# Shaping a Minibinder Against an Actinoalloteichus Thioesterase

The target is a thioesterase from Actinoalloteichus, or possibly one domain of it. Its binding site spans β-strands bearing hydrophobic and histidine side chains, together with loops that carry several charged residues.

Target sequence: MTSPESTPMDVPARFGHFGPAQIHFEDLDANGAVHDSRYLLLVERAVMDYWFERGWHYDPPLSRFDDVCLVVRHVAIGFHTPIIGVGPITVHFWIDQVATSSLTYGFHVLSADLSVLHAEGSRTQVRSDPSTHHPITLSVEMVAEAHRLRRPRGFALGG

Starting binder, 69 residues: SDIVTINVLGKRFTFDLSKSPLFSVVFEAELDGKTDSFVLTLRVKDGEPYATLINRDTKEFWELDVELQ

Computed backbone of the complex, before any changes:
Amino acid sequence: MTSPESTPMDVPARFGHFGPAQIHFEDLDANGAVHDSRYLLLVERAVMDYWFERGWHYDPPLSRFDDVCLVVRHVAIGFHTPIIGVGPITVHFWIDQVATSSLTYGFHVLSADLSVLHAEGSRTQVRSDPSTHHPITLSVEMVAEAHRLRRPRGFALGG
Amino acid sequence: SDIVTINVLGKRFTFDLSKSPLFSVVFEAELDGKTDSFVLTLRVKDGEPYATLINRDTKEFWELDVELQ
Repeated sequence: MTSPESTPMDVPARFGHFGPAQIHFEDLDANGAVHDSRYLLLVERAVMDYWFERGWHYDPPLSRFDDVCLVVRHVAIGFHTPIIGVGPITVHFWIDQVATSSLTYGFHVLSADLSVLHAEGSRTQVRSDPSTHHPITLSVEMVAEAHRLRRPRGFALGG
Repeated sequence: SDIVTINVLGKRFTFDLSKSPLFSVVFEAELDGKTDSFVLTLRVKDGEPYATLINRDTKEFWELDVELQ
């Protein structure tokens, strides 16, 4: 039995977001597996759905957040068990870093019942000036909301 | 051979990473007086064993400390 003092079970523990997603026939390759390029869209859509529900909008007058121009700077994905066939899946994501002008997400692409890890990785978005493409400091509103997705620090499971 | 043993929630799991790049095990365990369903997933990430646990009923997750033997 492992008994380290750093157990996450003793800390308020639900963090990040579990967003549903749906695999459609057009996502599949000739072998009936989701094409690797489609995983990025599944993650992006789940993240966008989260922010839409909290008042983000691509049309600046409608948005709760001034941070409308967000561009992807970096993505890393590791693929594990392929997604086979159409149906529901789950995207689990959280924020690993809030920087001056960027947010870095960690994510899992999971089966709908959470029992299979299909893929995992990271995704970094940068707030940019749409005319100059230079980074802009994230708004206070976006930073505040992003902290709700932060991974808690300093805990582990005991046996 | 890369043997990893993980003890969590009163269960002991042994995996041989030389046999598969990824292991997932669904199991039931008690936590805070409730019996919930969990999934333990082990793989190599950035050259190191990396284990996560998800409570499938509450959607909580944890990184577990793991070392190669």

The binder meets this site mainly through strands 4 to 6. Every structure here, like every gain, loss or tie, is computed rather than measured. Each candidate makes swaps in the binder and is compared with the best design so far, called the reference.

## 1. L31E, I54Y, R56E, W62Y

Binder Ile54 rests on target Leu110 and Leu114, Arg56 forms a salt bridge with target Asp113, and Trp62 lies against target Met9 and Leu157. Leu31 has no stable contact.

With these swaps, predicted binding gets far worse, and no reliable pose emerges. One plausible cause is that Glu56 puts a negative charge beside target Asp113.

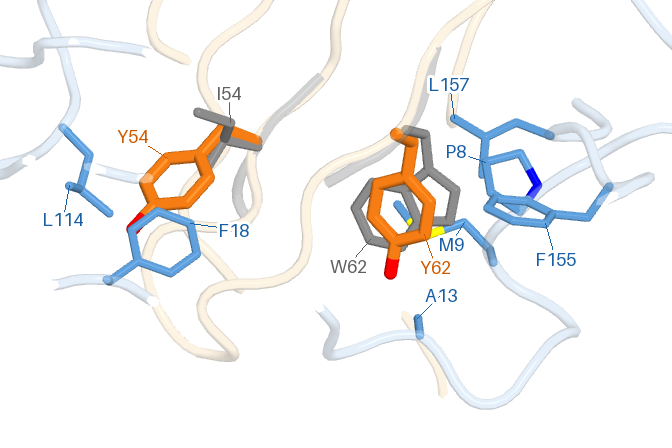
W62Y and I54Y laid onto the reference pose near target Met9, Phe18, Leu114 and Leu157, with old side chains gray, new ones orange and target residues blue. The close-ups each come from a single predicted structure, whose polar contacts are dashed; the text goes by what most predictions agree on, which may be fewer bonds.

## 2. S24L, R56E, W62Y, E63D

Binder Ser24 grazes target Ser115, and Glu63 pairs with target Arg151. Arg56 and Trp62 have the contacts just described.

Predicted binding is far down against the reference, and the binder cannot be placed with confidence. Suspicion falls on R56E and W62Y, shared with candidate 1, although neither is isolated.

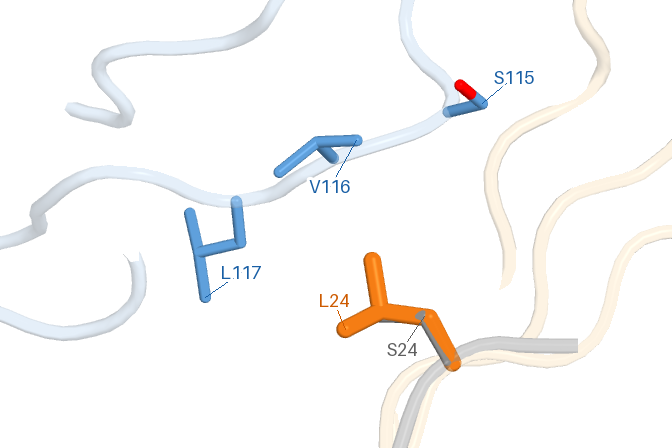
S24L laid onto the reference pose beside target Ser115, Val116 and Leu117.

## 3. L22S, T52F, F61A, E63D

On binder strand 6, Phe61 contacts target Phe15, His92, Trp94 and His108, while Glu63 pairs with target Arg151. Leu22 skims target His80, Thr81 and Leu117, and Thr52 has no lasting contact.

Once these swaps are made, the binder is predicted to bind more tightly, and this candidate becomes the reference. The pose shifts. Ala61 forms a backbone-to-backbone hydrogen bond with target Phe15, and Phe52 reaches target His108. Asp63 keeps the salt bridge, while Ser22 has no steady partner. Less bulk at position 61 may let the backbones approach each other.

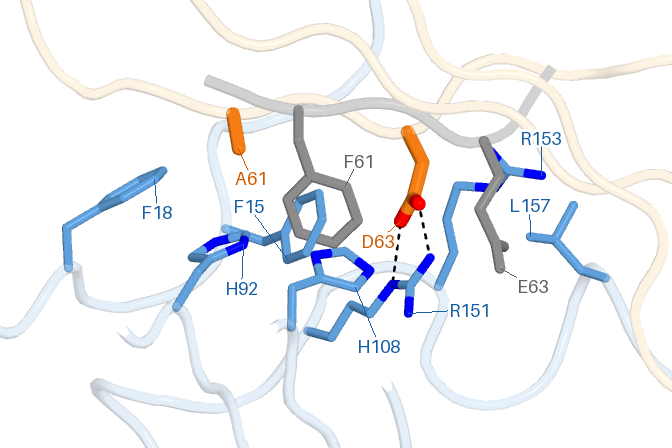
F61A and E63D with target Phe15, Phe18, His92, His108, Arg151 and Arg153.

## 4. F52M, D65W

Binder Phe52, on strand 5, leans on target His108, and the loop residue Asp65 pairs with target Arg153.

For this pair, computed binding gets much worse, leaving no dependable pose. The loss of a flat ring at 52 or the arrival of a bulky, uncharged one at 65 could be responsible.

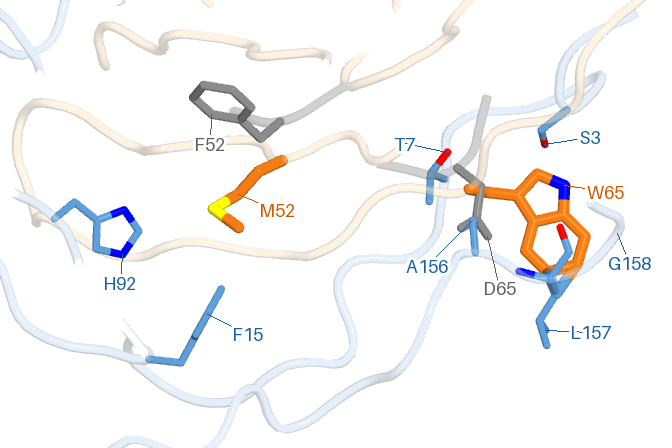
F52M and D65W with target Phe15, His92, Ala156 and Leu157.

## 5. D65E

This swap lengthens binder Asp65, the partner of target Arg153, by one methylene.

Predicted binding is flat against the reference, so Asp65 stays. Glu65 loses the salt bridge and only brushes target Ala156, Leu157 and Gly158. That bridge seems dispensable, and its loss alone probably does not explain candidate 4.

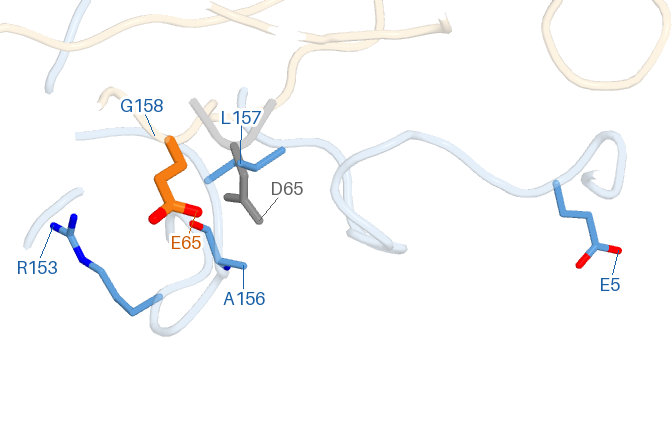
D65E with target Arg153, Ala156, Leu157 and Gly158.

## 6. Y50K, K59P, W62H, L64I

Binder Tyr50 hydrogen-bonds to target His108. Lys59 and Trp62 rest on target Phe18 and Arg14 respectively, and Leu64 grazes target Arg153.

With these swaps in place, the binder is expected to bind far more loosely, and its placement is uncertain. Proline lacks a backbone NH and may distort strand 6, though the other swaps could contribute.

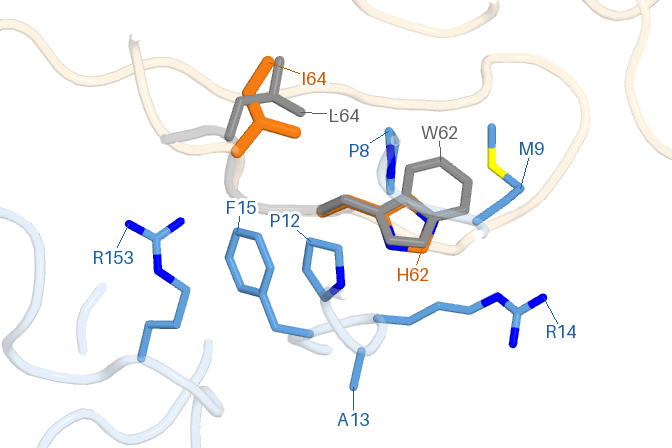
W62H and L64I laid onto the reference pose near target Pro12, Arg14, Phe15 and Arg153.

## 7. P21D

Pro21 sits in a binder loop with no persistent target contact.

When it comes to P21D, predicted binding stays where it was, and the swap is dropped. Asp21 finds no partner either, which probably explains the tie.

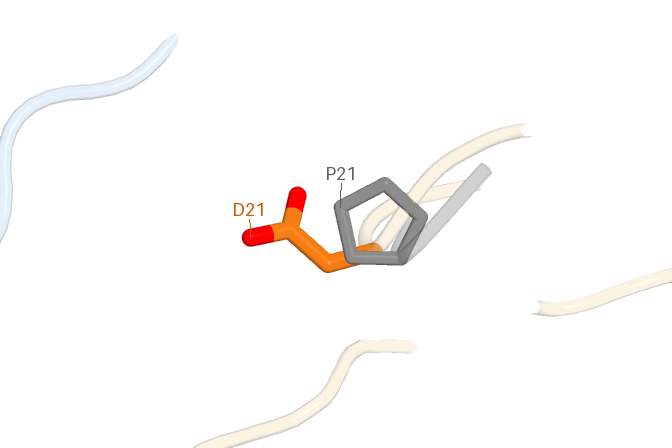
P21D, with no target residue near enough to draw.

## 8. L31Q, R56I, K59R, E60D

Binder Arg56 holds both the side chain and backbone of target Asp113. Lys59 touches target Phe18, Glu60 pairs with target Arg14, and Leu31 has no regular partner.

Computed binding is down against the reference. Gln31 remains unengaged, Asp60 keeps its salt bridge, and Arg59 adds contacts with target Leu114 and the Ala112 backbone. Ile56, however, only skims target Asp113 and Leu114, making its lost polar bonds the likeliest cost.

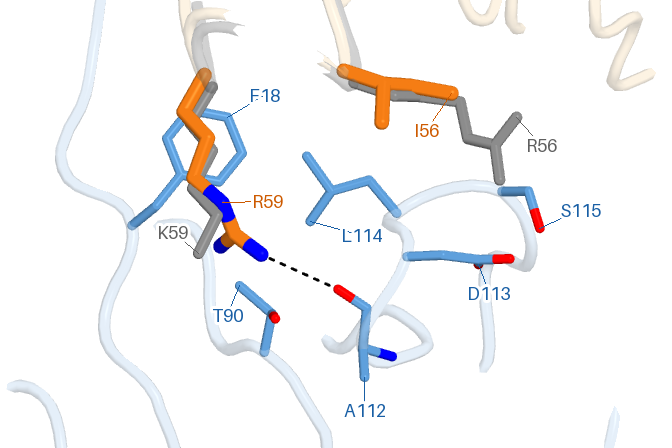
K59R and R56I with target Phe18, Ala112, Asp113 and Leu114.

## 9. A29G, V44R

Neither Ala29, on binder strand 3, nor Val44, on strand 4, steadily touches the target.

Once both are swapped, the binder is predicted to hold the target more tightly, and the pair is carried forward. Neither new residue engages the target. Elsewhere, binder Ser22 replaces Arg43 as hydrogen-bond partner of target His80, and Tyr50 bonds to target Arg151. Less favorably, binder Lys45 leaves target Glu120 and sits near the like-charged Arg151. The effect appears indirect, and the contacts do not clearly explain it.

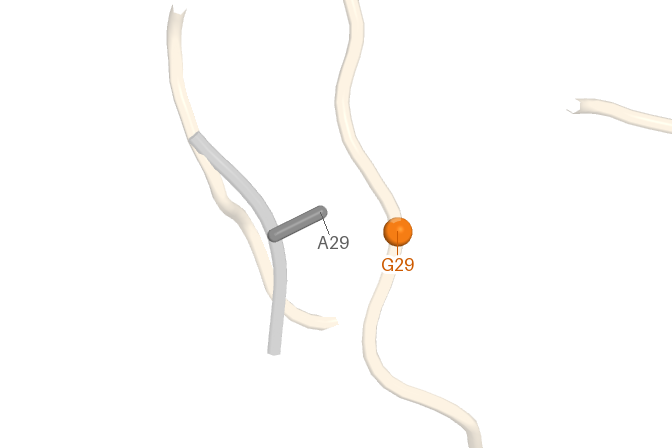
A29G, with no target residue within drawing range.

## 10. A61F

Binder Ala61 nestles against target Phe15 and Phe18 and bonds to the Phe15 backbone. This swap restores the starting phenylalanine.

In this case, predicted binding gets worse. The ring reaches target Phe15, His92 and His108, but the pose shifts and the backbone bond disappears. Binder Ile54 and Trp62 also lose their hold on target Leu114 and Arg14 respectively. This isolated reversal supports the inference that a small residue permits a better fit.

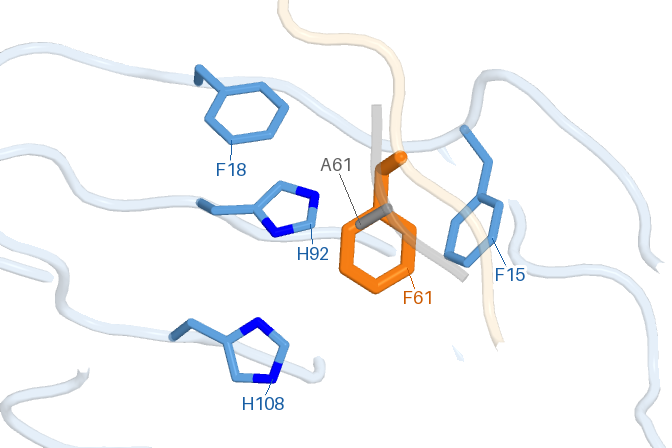
A61F with target Phe15, Phe18, His92 and His108.

## 11. V8L, R56W

Val8, on binder strand 1, has no stable contact in the reference, whereas Arg56 still grips target Asp113.

Predicted binding is sharply down, with no trustworthy pose. Tryptophan cannot form a salt bridge, so the result again suggests that target Asp113 needs a positive partner.

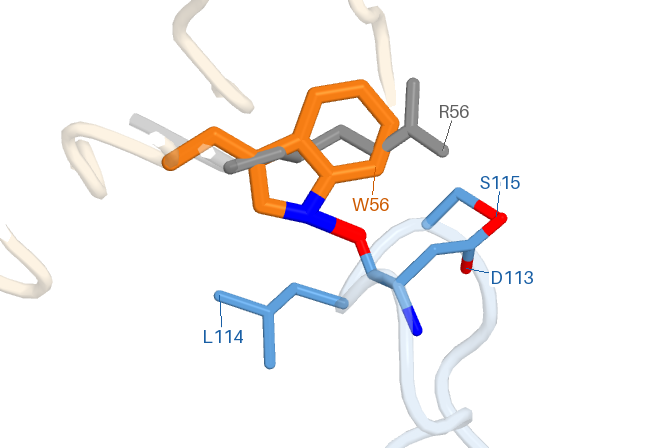
R56W with target Asp113, Leu114 and Ser115.

## 12. K45W

Lys45, on binder strand 4, lies close to another positive charge, target Arg151.

With K45W in place, the binder is expected to bind as before, so lysine remains. Trp45 contacts target Ile77, Gly78 and Glu120, but binder Ser22 and Tyr50 lose their hydrogen bonds to the target. Gains and losses may cancel.

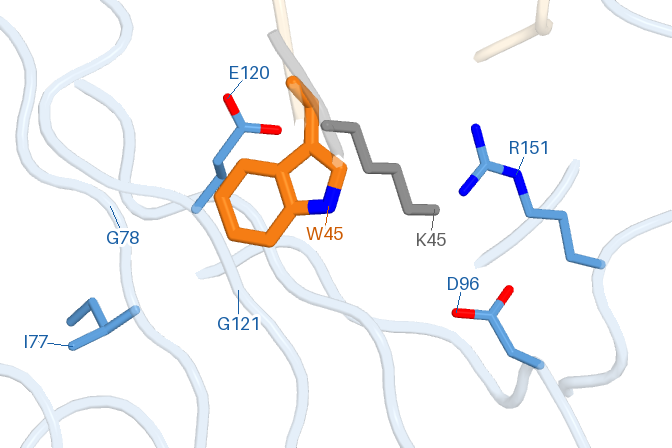
K45W with target Ile77, Gly78, Glu120 and Arg151.

## 13. L9D, F52I, I54L, L64T

On binder strand 5, Phe52 meets target His108, and Ile54 meets target Phe18 and Leu114. In the loops, Leu64 brushes target Ala156 and Leu157, while Leu9 lacks a steady partner.

For this set, modelled binding gets far worse. Ile52 adds target Phe15 and Trp94 to its neighbors, Leu54 adds target Leu110, and Asp9 and Thr64 graze the target's tail. Yet the pose shifts, and binder Arg43 and Asp63 lose their packing against target His80 and Phe15 respectively. Reshaping strand 5 may gain local contacts at the expense of overall fit.

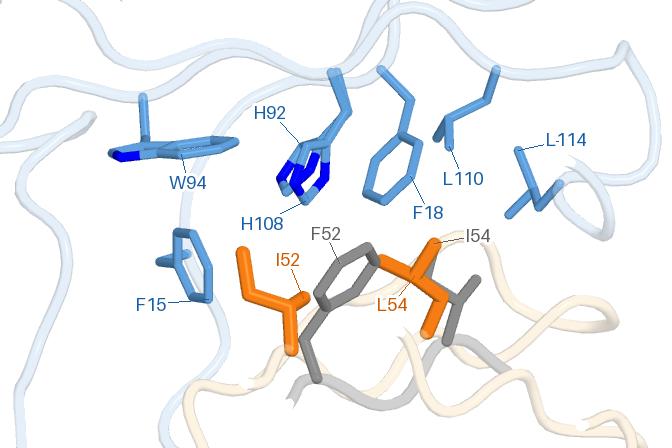
I54L and F52I with target Phe15, Phe18, Trp94, His108, Leu110 and Leu114.

## 14. R43Y

Arg43, on binder strand 4, lies against target His80 and forms a salt bridge with target Glu120.

Predicted binding is up, and R43Y enters the reference. Tyr43 touches both residues and also target Leu117. Binder Lys45 takes over the salt bridge and leaves target Arg151, although Tyr50 loses its bond to that arginine. The ring probably covers this partly hydrophobic patch better while lysine supplies the charge.

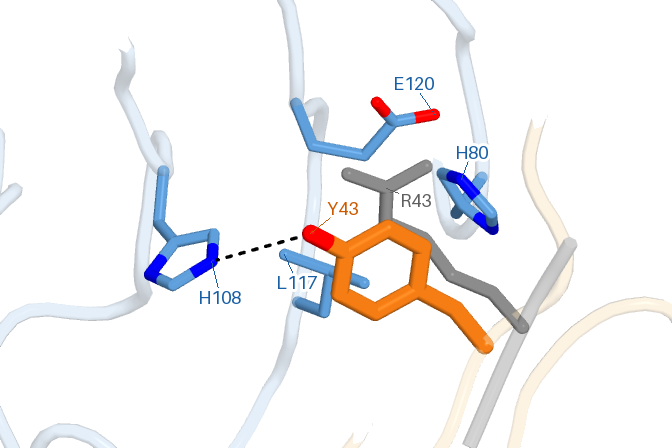
R43Y with target His80, His108, Leu117 and Glu120.

## 15. L9R, I54G, K59E, A61E

Binder Leu9 now touches target Met9. Ile54, Lys59 and Ala61 all contact target Phe18, with Ala61 also bonded to target Phe15.

Once these swaps are made, the binder is predicted to bind much more loosely, and no convincing pose is found. Glycine removes a hydrophobic side chain, and Glu61 brings bulk and charge to an aromatic patch. Either could spoil the fit.

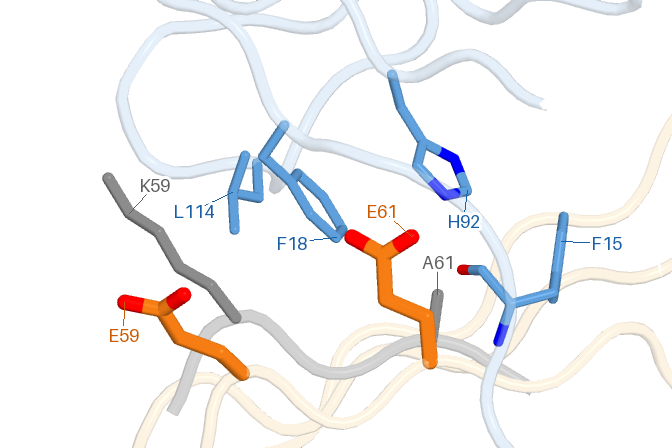
A61E and K59E laid onto the reference pose near target Phe15, Phe18, His92 and Leu114.

## 16. D63E

Binder Asp63 touches target Phe15 and pairs with target Arg151.

As for this swap, computed binding stays about where it was, and Asp63 is retained. Glu63 gives up target Phe15 but keeps the salt bridge, suggesting that charge matters more than length here.

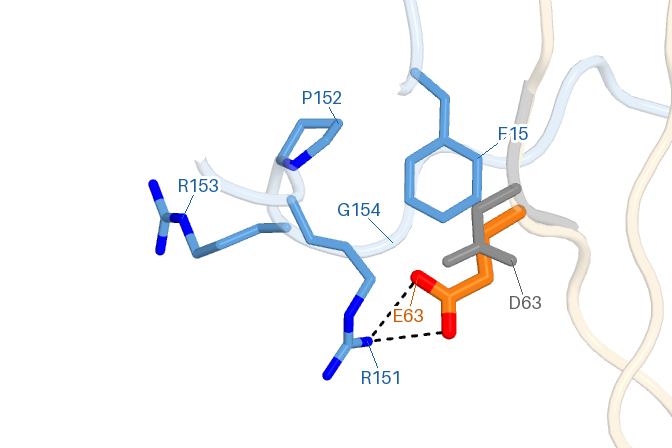
D63E with target Phe15, Arg151 and Arg153.

## 17. I54V, W62Y

Binder Ile54 rests on target Phe18 and Leu114, while Trp62 covers target Met9, Val11 and Arg14.

Predicted binding is up against the reference, and both swaps are kept. Val54 retains its partners, and Tyr62 lies on target Pro12 and Arg14. Binder Phe52 gains target Phe15 and Leu110, and Ala61 gains target His92, although Arg56 loses its backbone hydrogen bond and Lys45 its salt bridge. Slightly smaller side chains may let their neighbors settle closer, but neither swap can be credited alone. W62Y now looks a less likely culprit in candidates 1 and 2.

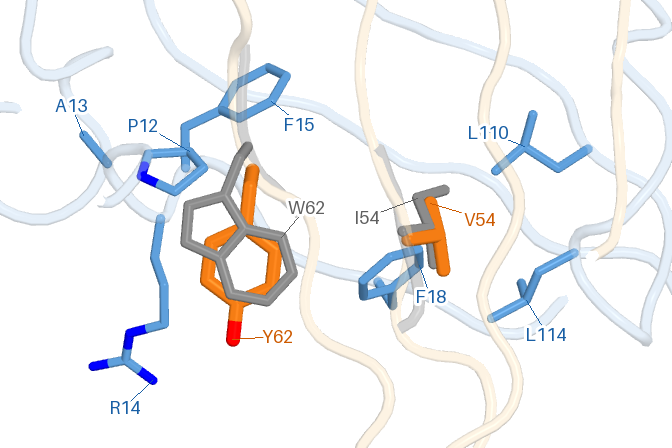
W62Y and I54V with target Pro12, Arg14, Phe15, Phe18, Leu110 and Leu114.

## What the target asks of a binder

Candidate 17 is the best design overall and is predicted to bind far better than the start. It carries L22S, A29G, R43Y, V44R, T52F, I54V, F61A, W62Y and E63D.

Final sequence: SDIVTINVLGKRFTFDLSKSPSFSVVFEGELDGKTDSFVLTLYRKDGEPYAFLVNRDTKEAYDLDVELQ

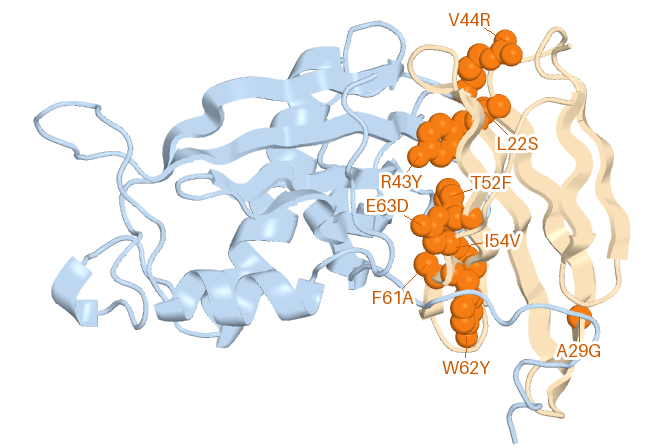
The final complex, with the target pale blue, the binder pale orange and side chains that differ from the start as orange spheres.

Single swaps give the firmest lessons. The predictions favor a small residue at binder position 61, whose backbone bonds to target Phe15, and tyrosine at 43, against target His108, Leu117 and Glu120. Grouped swaps suggest an aromatic ring at 52, a compact β-branched side chain at 54 beside target Phe18 and Leu114, and tyrosine at 62 over target Pro12 and Arg14.

Around this core, the models favor complementary charges: arginine at 56 for target Asp113, and acids at 60 and 63 for target Arg14 and Arg151. Every candidate lacking Arg56 fares worse, though none changes it alone. The predictions argue against replacing that arginine or enlarging position 61 and, more tentatively, against removing the ring at 52, departing far from valine's shape at 54, or putting proline in strand 6.